The target is a YCII-related domain-containing protein from Corynebacterium poyangense.

Target sequence: MSMSLFAVQYFYEGSPQEMAEIRPVHVEFLRGLHESGILKVSGPADGGISALLIFEAESKDYLKDILNQDPFWKSGFIKERPIREWNPAFGNIG

Starting binder sequence: SFLEAVVELLSAFRKRKAGELVKEQASFLQTIINPLAGMAARGVTLTFRQADAILKLLGREFKEQSPSGADLAKELKAEYEEVKAEEEALANQ

The two are predicted to dock like this:
Amino acid sequence: MSMSLFAVQYFYEGSPQEMAEIRPVHVEFLRGLHESGILKVSGPADGGISALLIFEAESKDYLKDILNQDPFWKSGFIKERPIREWNPAFGNIG
Amino acid sequence: SFLEAVVELLSAFRKRKAGELVKEQASFLQTIINPLAGMAARGVTLTFRQADAILKLLGREFKEQSPSGADLAKELKAEYEEVKAEEEALANQ
């Protein structure tokens, strides 16, 4: 089974209050993916209006199935989430 | 704690309704249970508003996935309201 890296960007849309109500379970969903090795690193981007996330998965379709279960996705708070296979050449993060 | 009671409620509901939940409903319910259990293990709290929003999301997913989803959502909400009422009663002691 061959694993690839994927760069995903979340573009948020929604009421800050409604998002805050779901945010704890969304964060824990991501924490679980990090603990399992699927999510490698993530953080807010563009001053918080988006987020950048790096995943390791066997395929884009497999990753989509996982991310479709994100409470933020189910709630409609992620307007767009472009997914790109990513082949880093240089550097370390953190 | 209230969060632990919610985790137990959702876990018991998933087991009890295993024959009625379609795959998508059971899968999403487990996807909610796991993070809540993780929060409970770390001593994180859950407000009534946060729990209400989570239950509303579960109910919406149930309704979208099968014709019987509305009845399942109603049953879960009723059981949740009992858990919430118990927590409110304890807070007044």

Every structure and every effect on binding described here is a computer prediction, not a measurement.

## Design 1: F28N

F28N gives a far lower predicted affinity than the starting binder, which stays the incumbent. Phe28, in the binder's second helix, rests against the target's Lys74. Asparagine hydrogen-bonds to that lysine instead, and the binder's Thr31 loses contact with the target's Phe29. A lysine has a long hydrocarbon stem below its charged tip, and covering it with a broad nonpolar group seems to be worth more than the new hydrogen bond.

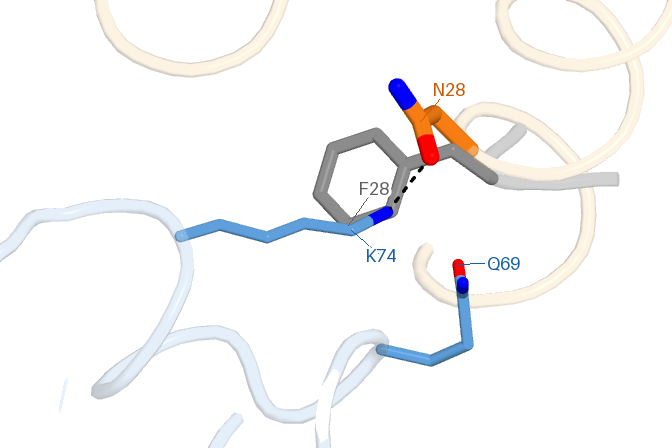
F28N beside target Gln69 and Lys74, with the old side chain in gray, the new one in orange and target residues in blue. These views use one predicted model apiece and draw its polar contacts as dashes; the discussion ignores those that don't recur across predictions.

## Design 2: M39V

Predicted affinity is lower with M39V, and the swap is dropped. From helix 2, the binder's Met39 lies across the target's Pro24 and Glu28, whereas the shorter, branched valine reaches only Glu28. The binder's Leu36 and Leu46 pick up contacts with target Val25 and Pro24 respectively, but these apparently do not make up for methionine's reach.

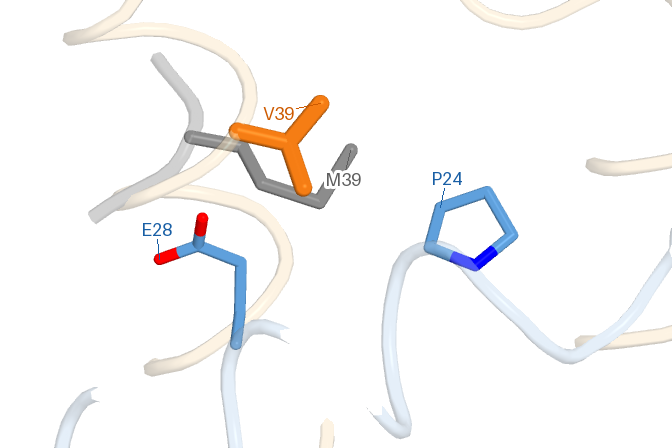
M39V with target Pro24 and Glu28.

## Design 3: A37S

A37S leaves predicted affinity about the same and is not kept. Position 37 is in binder helix 2, and neither alanine nor serine makes steady contact with the target, so the added hydroxyl has no partner there. Elsewhere, the salt bridge from binder Arg49 to target Glu21 disappears at no evident cost.

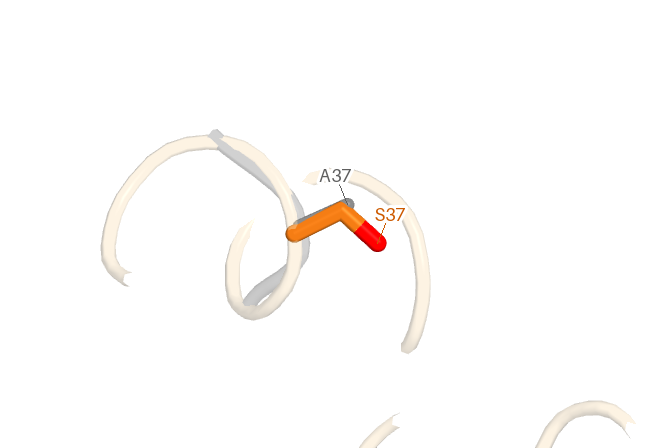
A37S, with no target residue near enough to draw.

## Design 4: L57A

With L57A, predicted affinity is far lower, and the incumbent stands. Leu57, in binder helix 3, sits against the target's Pro71 and Lys74. The alanine variant cannot be placed on the target with confidence, so its contacts are unknown. A lone methyl group is probably too small to cover the proline ring and lysine stem as leucine does.

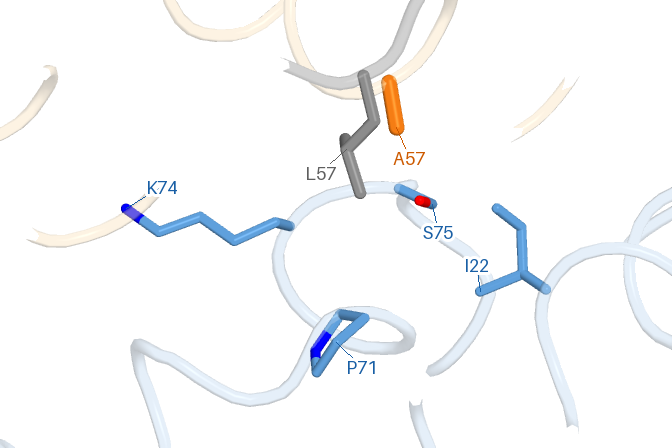
L57A with target Ile22, Pro71, Lys74 and Ser75.

## Design 5: F28V

F28V lowers predicted affinity and is set aside. Valine in helix 2 still touches the target's Lys74, but binder Thr31 comes away from target Phe29, as it does with asparagine. Nonpolar character alone therefore seems insufficient at position 28. The size of the phenyl ring may help seat this stretch of the helix.

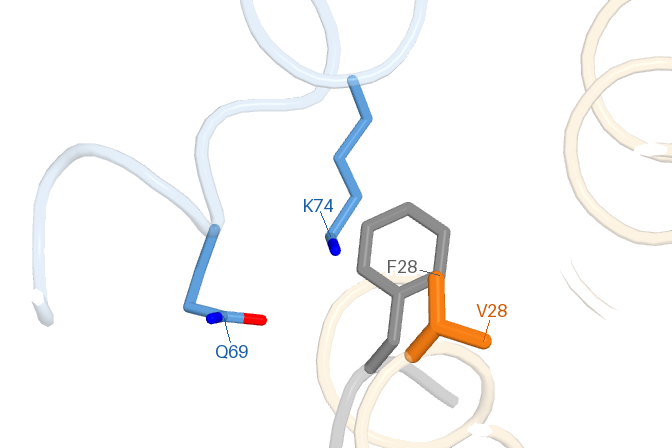
F28V with target Gln69 and Lys74.

## Design 6: E61D

Predicted affinity is far lower for E61D, which is not adopted. Glu61, in binder helix 3, both lies along the target's Lys74 and forms a salt bridge with it. Aspartate keeps the charge but is one methylene shorter, and the model finds no reliable binding position for this variant. Reach may be needed as well as charge, though that cannot be checked without a dependable structure.

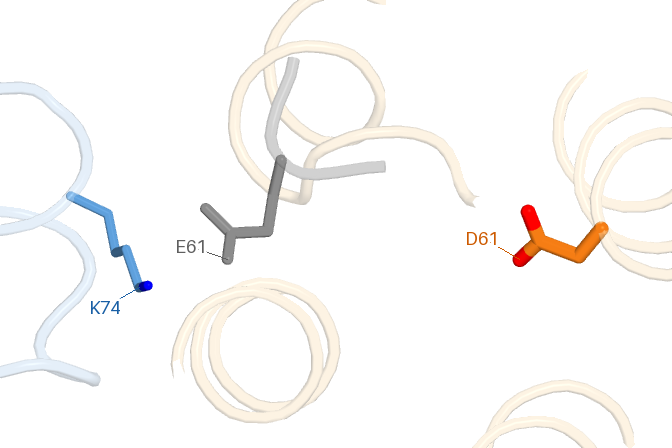
E61D near target Lys74, with the variant laid onto the incumbent's pose.

## Design 7: R42K

R42K comes out lower in predicted affinity, so arginine stays. In binder helix 2, Arg42 forms a salt bridge with the target's Glu28 and rests against the target's Arg31 despite their like charges. Lysine keeps the bridge and the nearby like charge but loses the close fit against Arg31, which arginine's flat guanidinium group may suit better. New contacts from binder Ile32 to target Pro71 and from binder Leu36 to target Val25 do not offset the change.

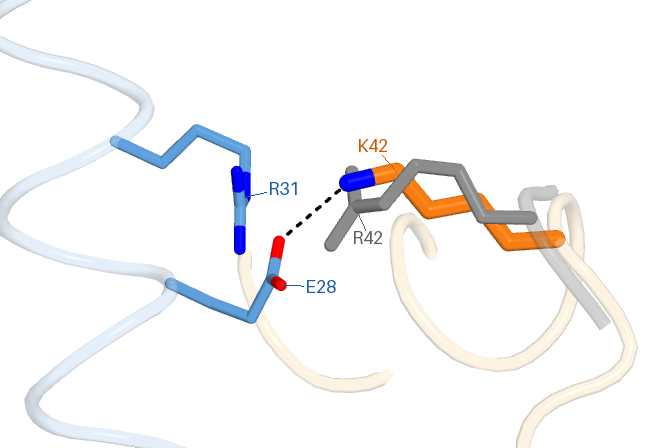
R42K with target Glu28 and Arg31.

## Design 8: R42Y

For R42Y, predicted affinity is far lower, and the incumbent is unchanged. Tyrosine gives up the salt bridge to the target's Glu28 and only grazes the target's Arg31 and Glu35. Target Val25 gains a contact from binder Leu36 but loses the one from binder Pro35. Taken with the lysine result, this suggests that position 42 benefits from both positive charge and arginine's shape.

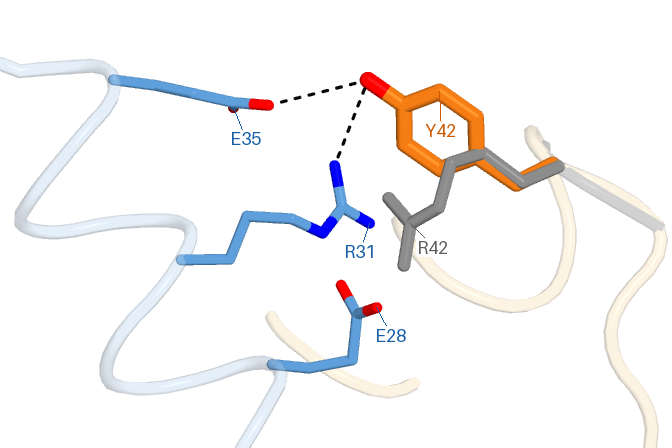
R42Y with target Glu28, Arg31 and Glu35.

## Design 9: L55I

L55I raises predicted affinity, and this design becomes the incumbent. Neither leucine nor isoleucine at this position in binder helix 3 has a steady contact with the target, and the only interface change is the loss of the salt bridge between binder Arg49 and target Glu21. The contacts do not explain the gain. An effect on the binder's own packing is possible.

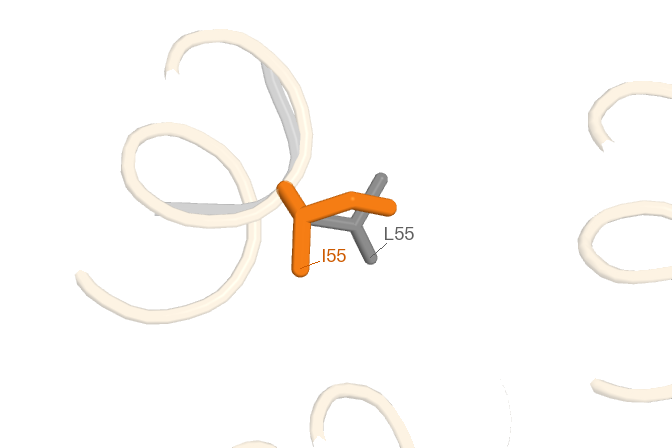
L55I, with no target residue close enough to be shown.

## Design 10: L46Y

Adding L46Y gives a higher predicted affinity, so the incumbent now carries L55I+L46Y. In the loop between binder helices 2 and 3, Leu46 only brushes the target's Pro24, while the larger tyrosine settles against the target's Val25. Binder Met39 now reaches Val25 too, and binder Ile54 gains target Ile22, although binder Arg60 loses its packing against target Ser75. Fuller coverage of the nonpolar patch around Val25 is the likely benefit.

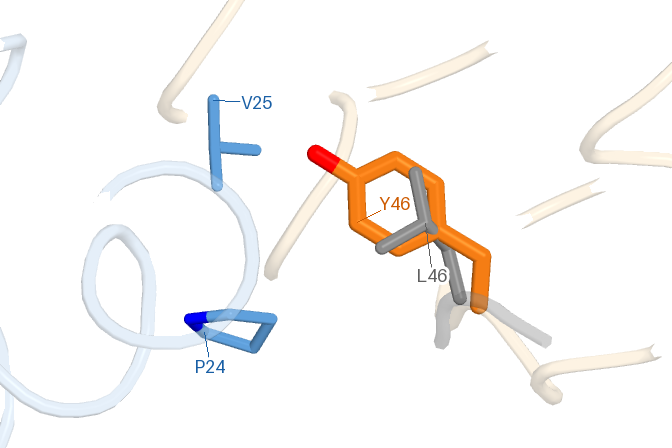
L46Y with target Pro24 and Val25.

## Design 11: R49N

Predicted affinity is essentially unchanged by R49N, and the swap is not carried forward. Arg49, in binder helix 3, has its salt bridge to the target's Glu21 again in the incumbent. The shorter, neutral asparagine makes only glancing contact with that glutamate. The bridge appears to contribute little, perhaps because water can satisfy both charges about as well.

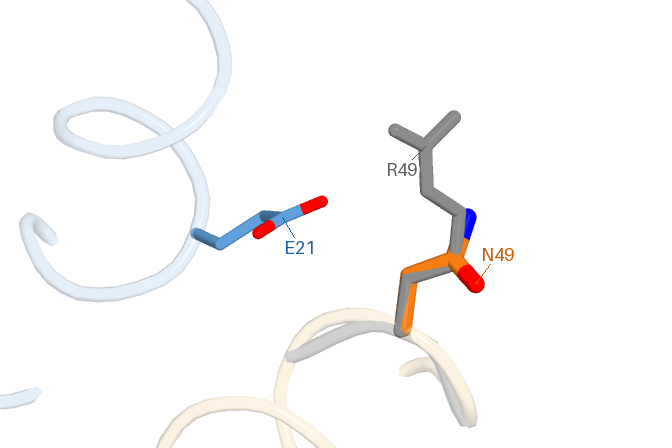
R49N with target Glu21.

## Design 12: L57N

L57N brings a far lower predicted affinity and is discarded. Leucine's contacts with the target's Pro71 and Lys74 give way to a complex too uncertain to interpret, as happens with alanine. Asparagine is close to leucine in shape but ends in a polar amide. The two swaps together suggest that this helix 3 position needs both bulk and a nonpolar surface.

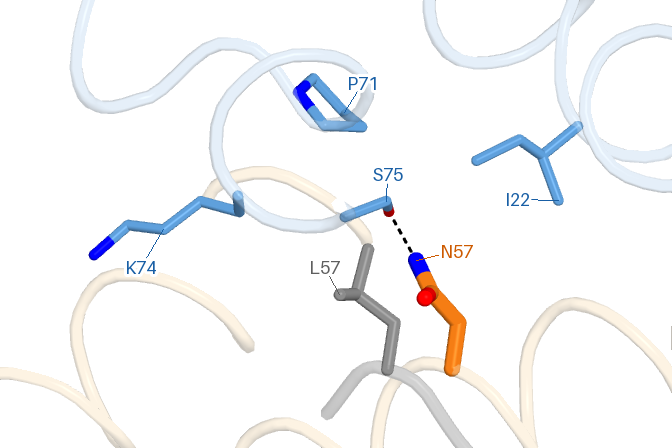
L57N with target Ile22, Pro71, Lys74 and Ser75.

## Design 13: I54H

With I54H, predicted affinity is far lower, and isoleucine is retained. Ile54, in binder helix 3, nestles against the target's Ile22 and Val25. Histidine keeps Val25 and hydrogen-bonds to the backbone of target Glu21, but loses Ile22. Binder Met39 and Tyr46 also come off Val25, and binder Thr31 leaves target Gln69. In exchange, binder Leu36 meets Val25 and binder Arg60 meets target Ser75. The polar ring seems to disturb a nonpolar cluster by more than its hydrogen bond repays.

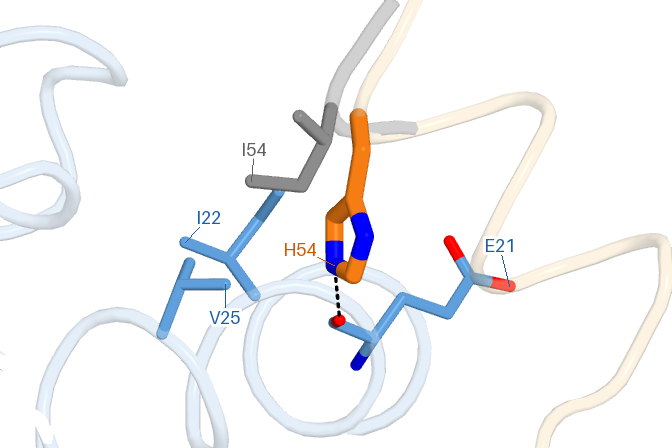
I54H with target Glu21, Ile22 and Val25.

## Design 14: P35A

Predicted affinity is higher with P35A, which joins L55I+L46Y in the incumbent. Pro35, within binder helix 2, touches the target's Val25 and Glu28, and alanine keeps only Glu28. The gains appear further along the helix, where binder Phe28 adds a backbone hydrogen bond to target Gln69 and packs against target Pro71. Proline lacks the backbone NH that a regular helix uses, so replacing it may let this helix lie better against the target.

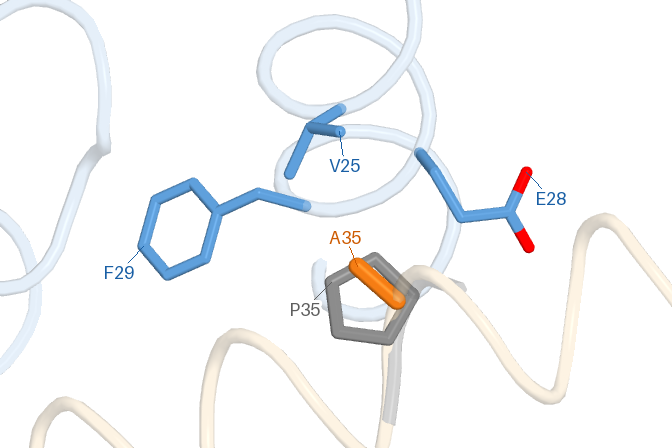
P35A with target Val25, Glu28 and Phe29.

## Design 15: F28H

F28H is lower in predicted affinity than the incumbent and is not kept. Histidine preserves the backbone hydrogen bond to the target's Gln69 and the contact with the target's Lys74. It loses target Pro71, which binder Ile32 touches instead. A smaller, more polar ring thus falls short, as asparagine and valine do, which points to a preference for a large nonpolar ring at position 28.

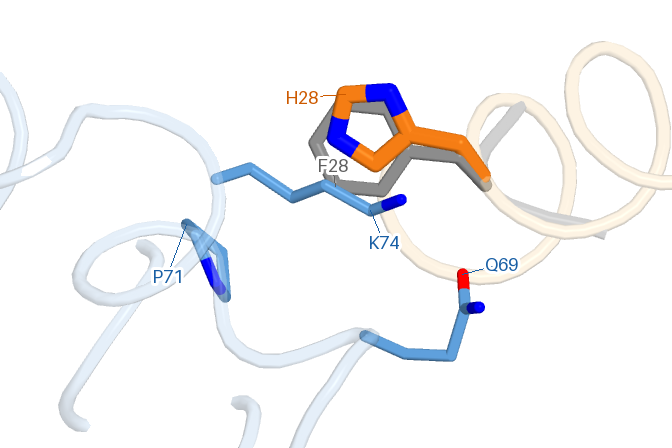
F28H with target Gln69, Pro71 and Lys74.

## Design 16: R49K

R49K makes no real difference to predicted affinity, and the incumbent stays. Although lysine keeps the positive charge, it does not keep arginine's salt bridge to the target's Glu21, and it only skims that residue and the target's Gln17. This agrees with the asparagine swap in suggesting that little depends on the side chain at binder position 49.

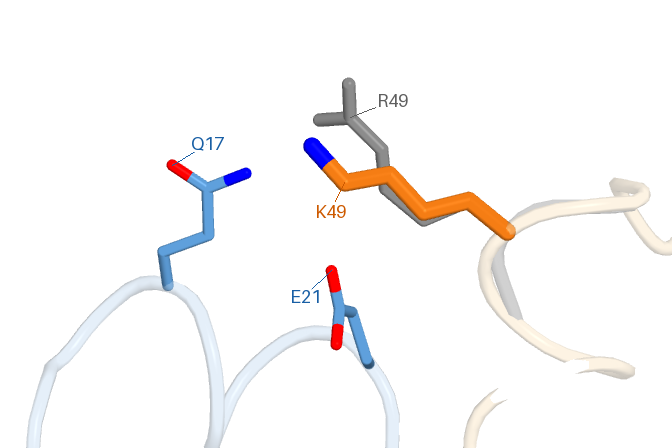
R49K with target Gln17 and Glu21.

## Design 17: L36M

Predicted affinity holds about level with L36M, so leucine remains. From binder helix 2, leucine and methionine both make only marginal contact with the target's Val25. Binder Gln50 stops packing against target Glu21 without a noticeable penalty. Position 36 seems to lie at the fringe of the interface, where these two nonpolar side chains serve equally well.

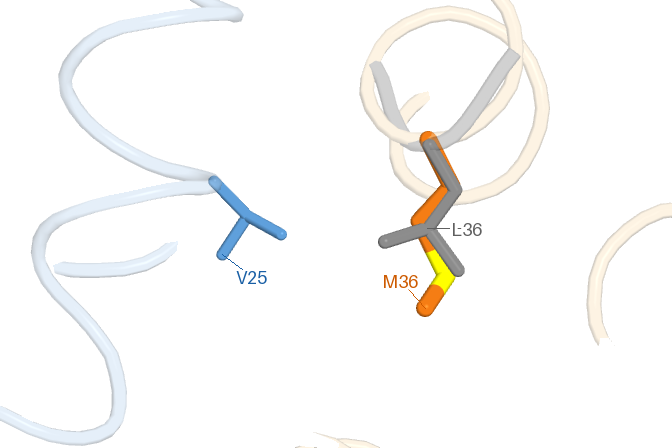
L36M with target Val25.

## Design 18: D71E

D71E yields much the same predicted affinity and is not taken up. Position 71 is in the binder's fourth helix, where neither aspartate nor glutamate has a lasting contact with the target. Lengthening an acidic side chain here appears to matter little, in contrast to shortening binder Glu61, which has a partner on the target.

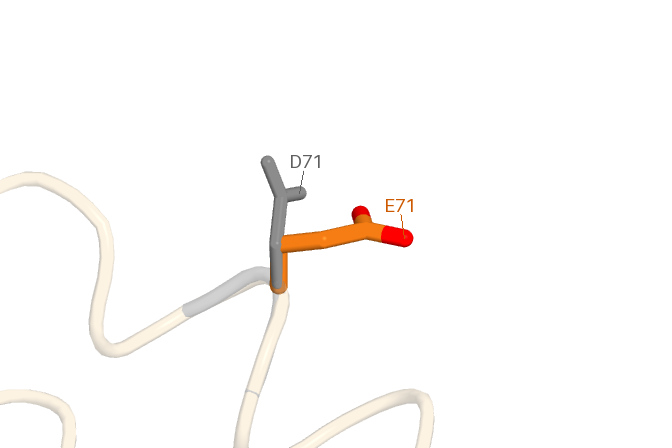
D71E, with no target residue within drawing range.

## What the target wants

The best design overall carries P35A+L46Y+L55I. Its predicted affinity is far higher than that of the starting binder, and its interface is modelled with confidence.

Final binder sequence: SFLEAVVELLSAFRKRKAGELVKEQASFLQTIINALAGMAARGVTYTFRQADAIIKLLGREFKEQSPSGADLAKELKAEYEEVKAEEEALANQ

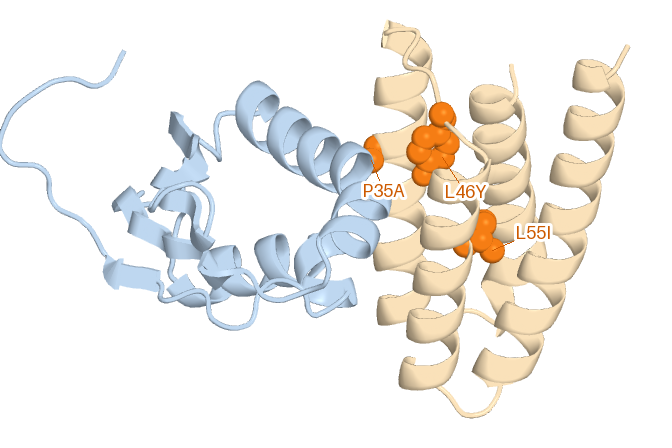
The whole final complex, with the target in pale blue, the binder in pale orange and the side chains that differ from the start as orange spheres.

The predictions favor a binder whose second and third helices cover two patches on the target's helices. At the patch around target Pro71 and Lys74, they favor a large nonpolar ring at binder position 28, a bulky aliphatic side chain at 57 and a long acidic one at 61, supplied by Phe28, Leu57 and Glu61. Binder Ser27 and Arg60 add hydrogen bonds to target Gln69 and to the backbone of target Lys74 and Ser75 respectively, though neither position is tested by a swap.

At the patch formed by target Ile22, Pro24 and Val25, the predictions favor nonpolar coverage from the binder's long Met39, aromatic Tyr46 and branched Ile54. Beside it, binder Arg42 is preferred for pairing with target Glu28 while resting against target Arg31. Alanine is favored over proline at binder position 35, and isoleucine over leucine at 55, the latter for reasons the contacts do not reveal.

The changes to avoid, by these predictions, are shortening the side chains that carry the interface and trading their nonpolar packing for polar groups, even when a hydrogen bond results. Keeping the charge is not enough at binder positions 42 and 61. Positions 36, 37, 49 and 71 tolerate the swaps tried, and the salt bridge to target Glu21 appears dispensable.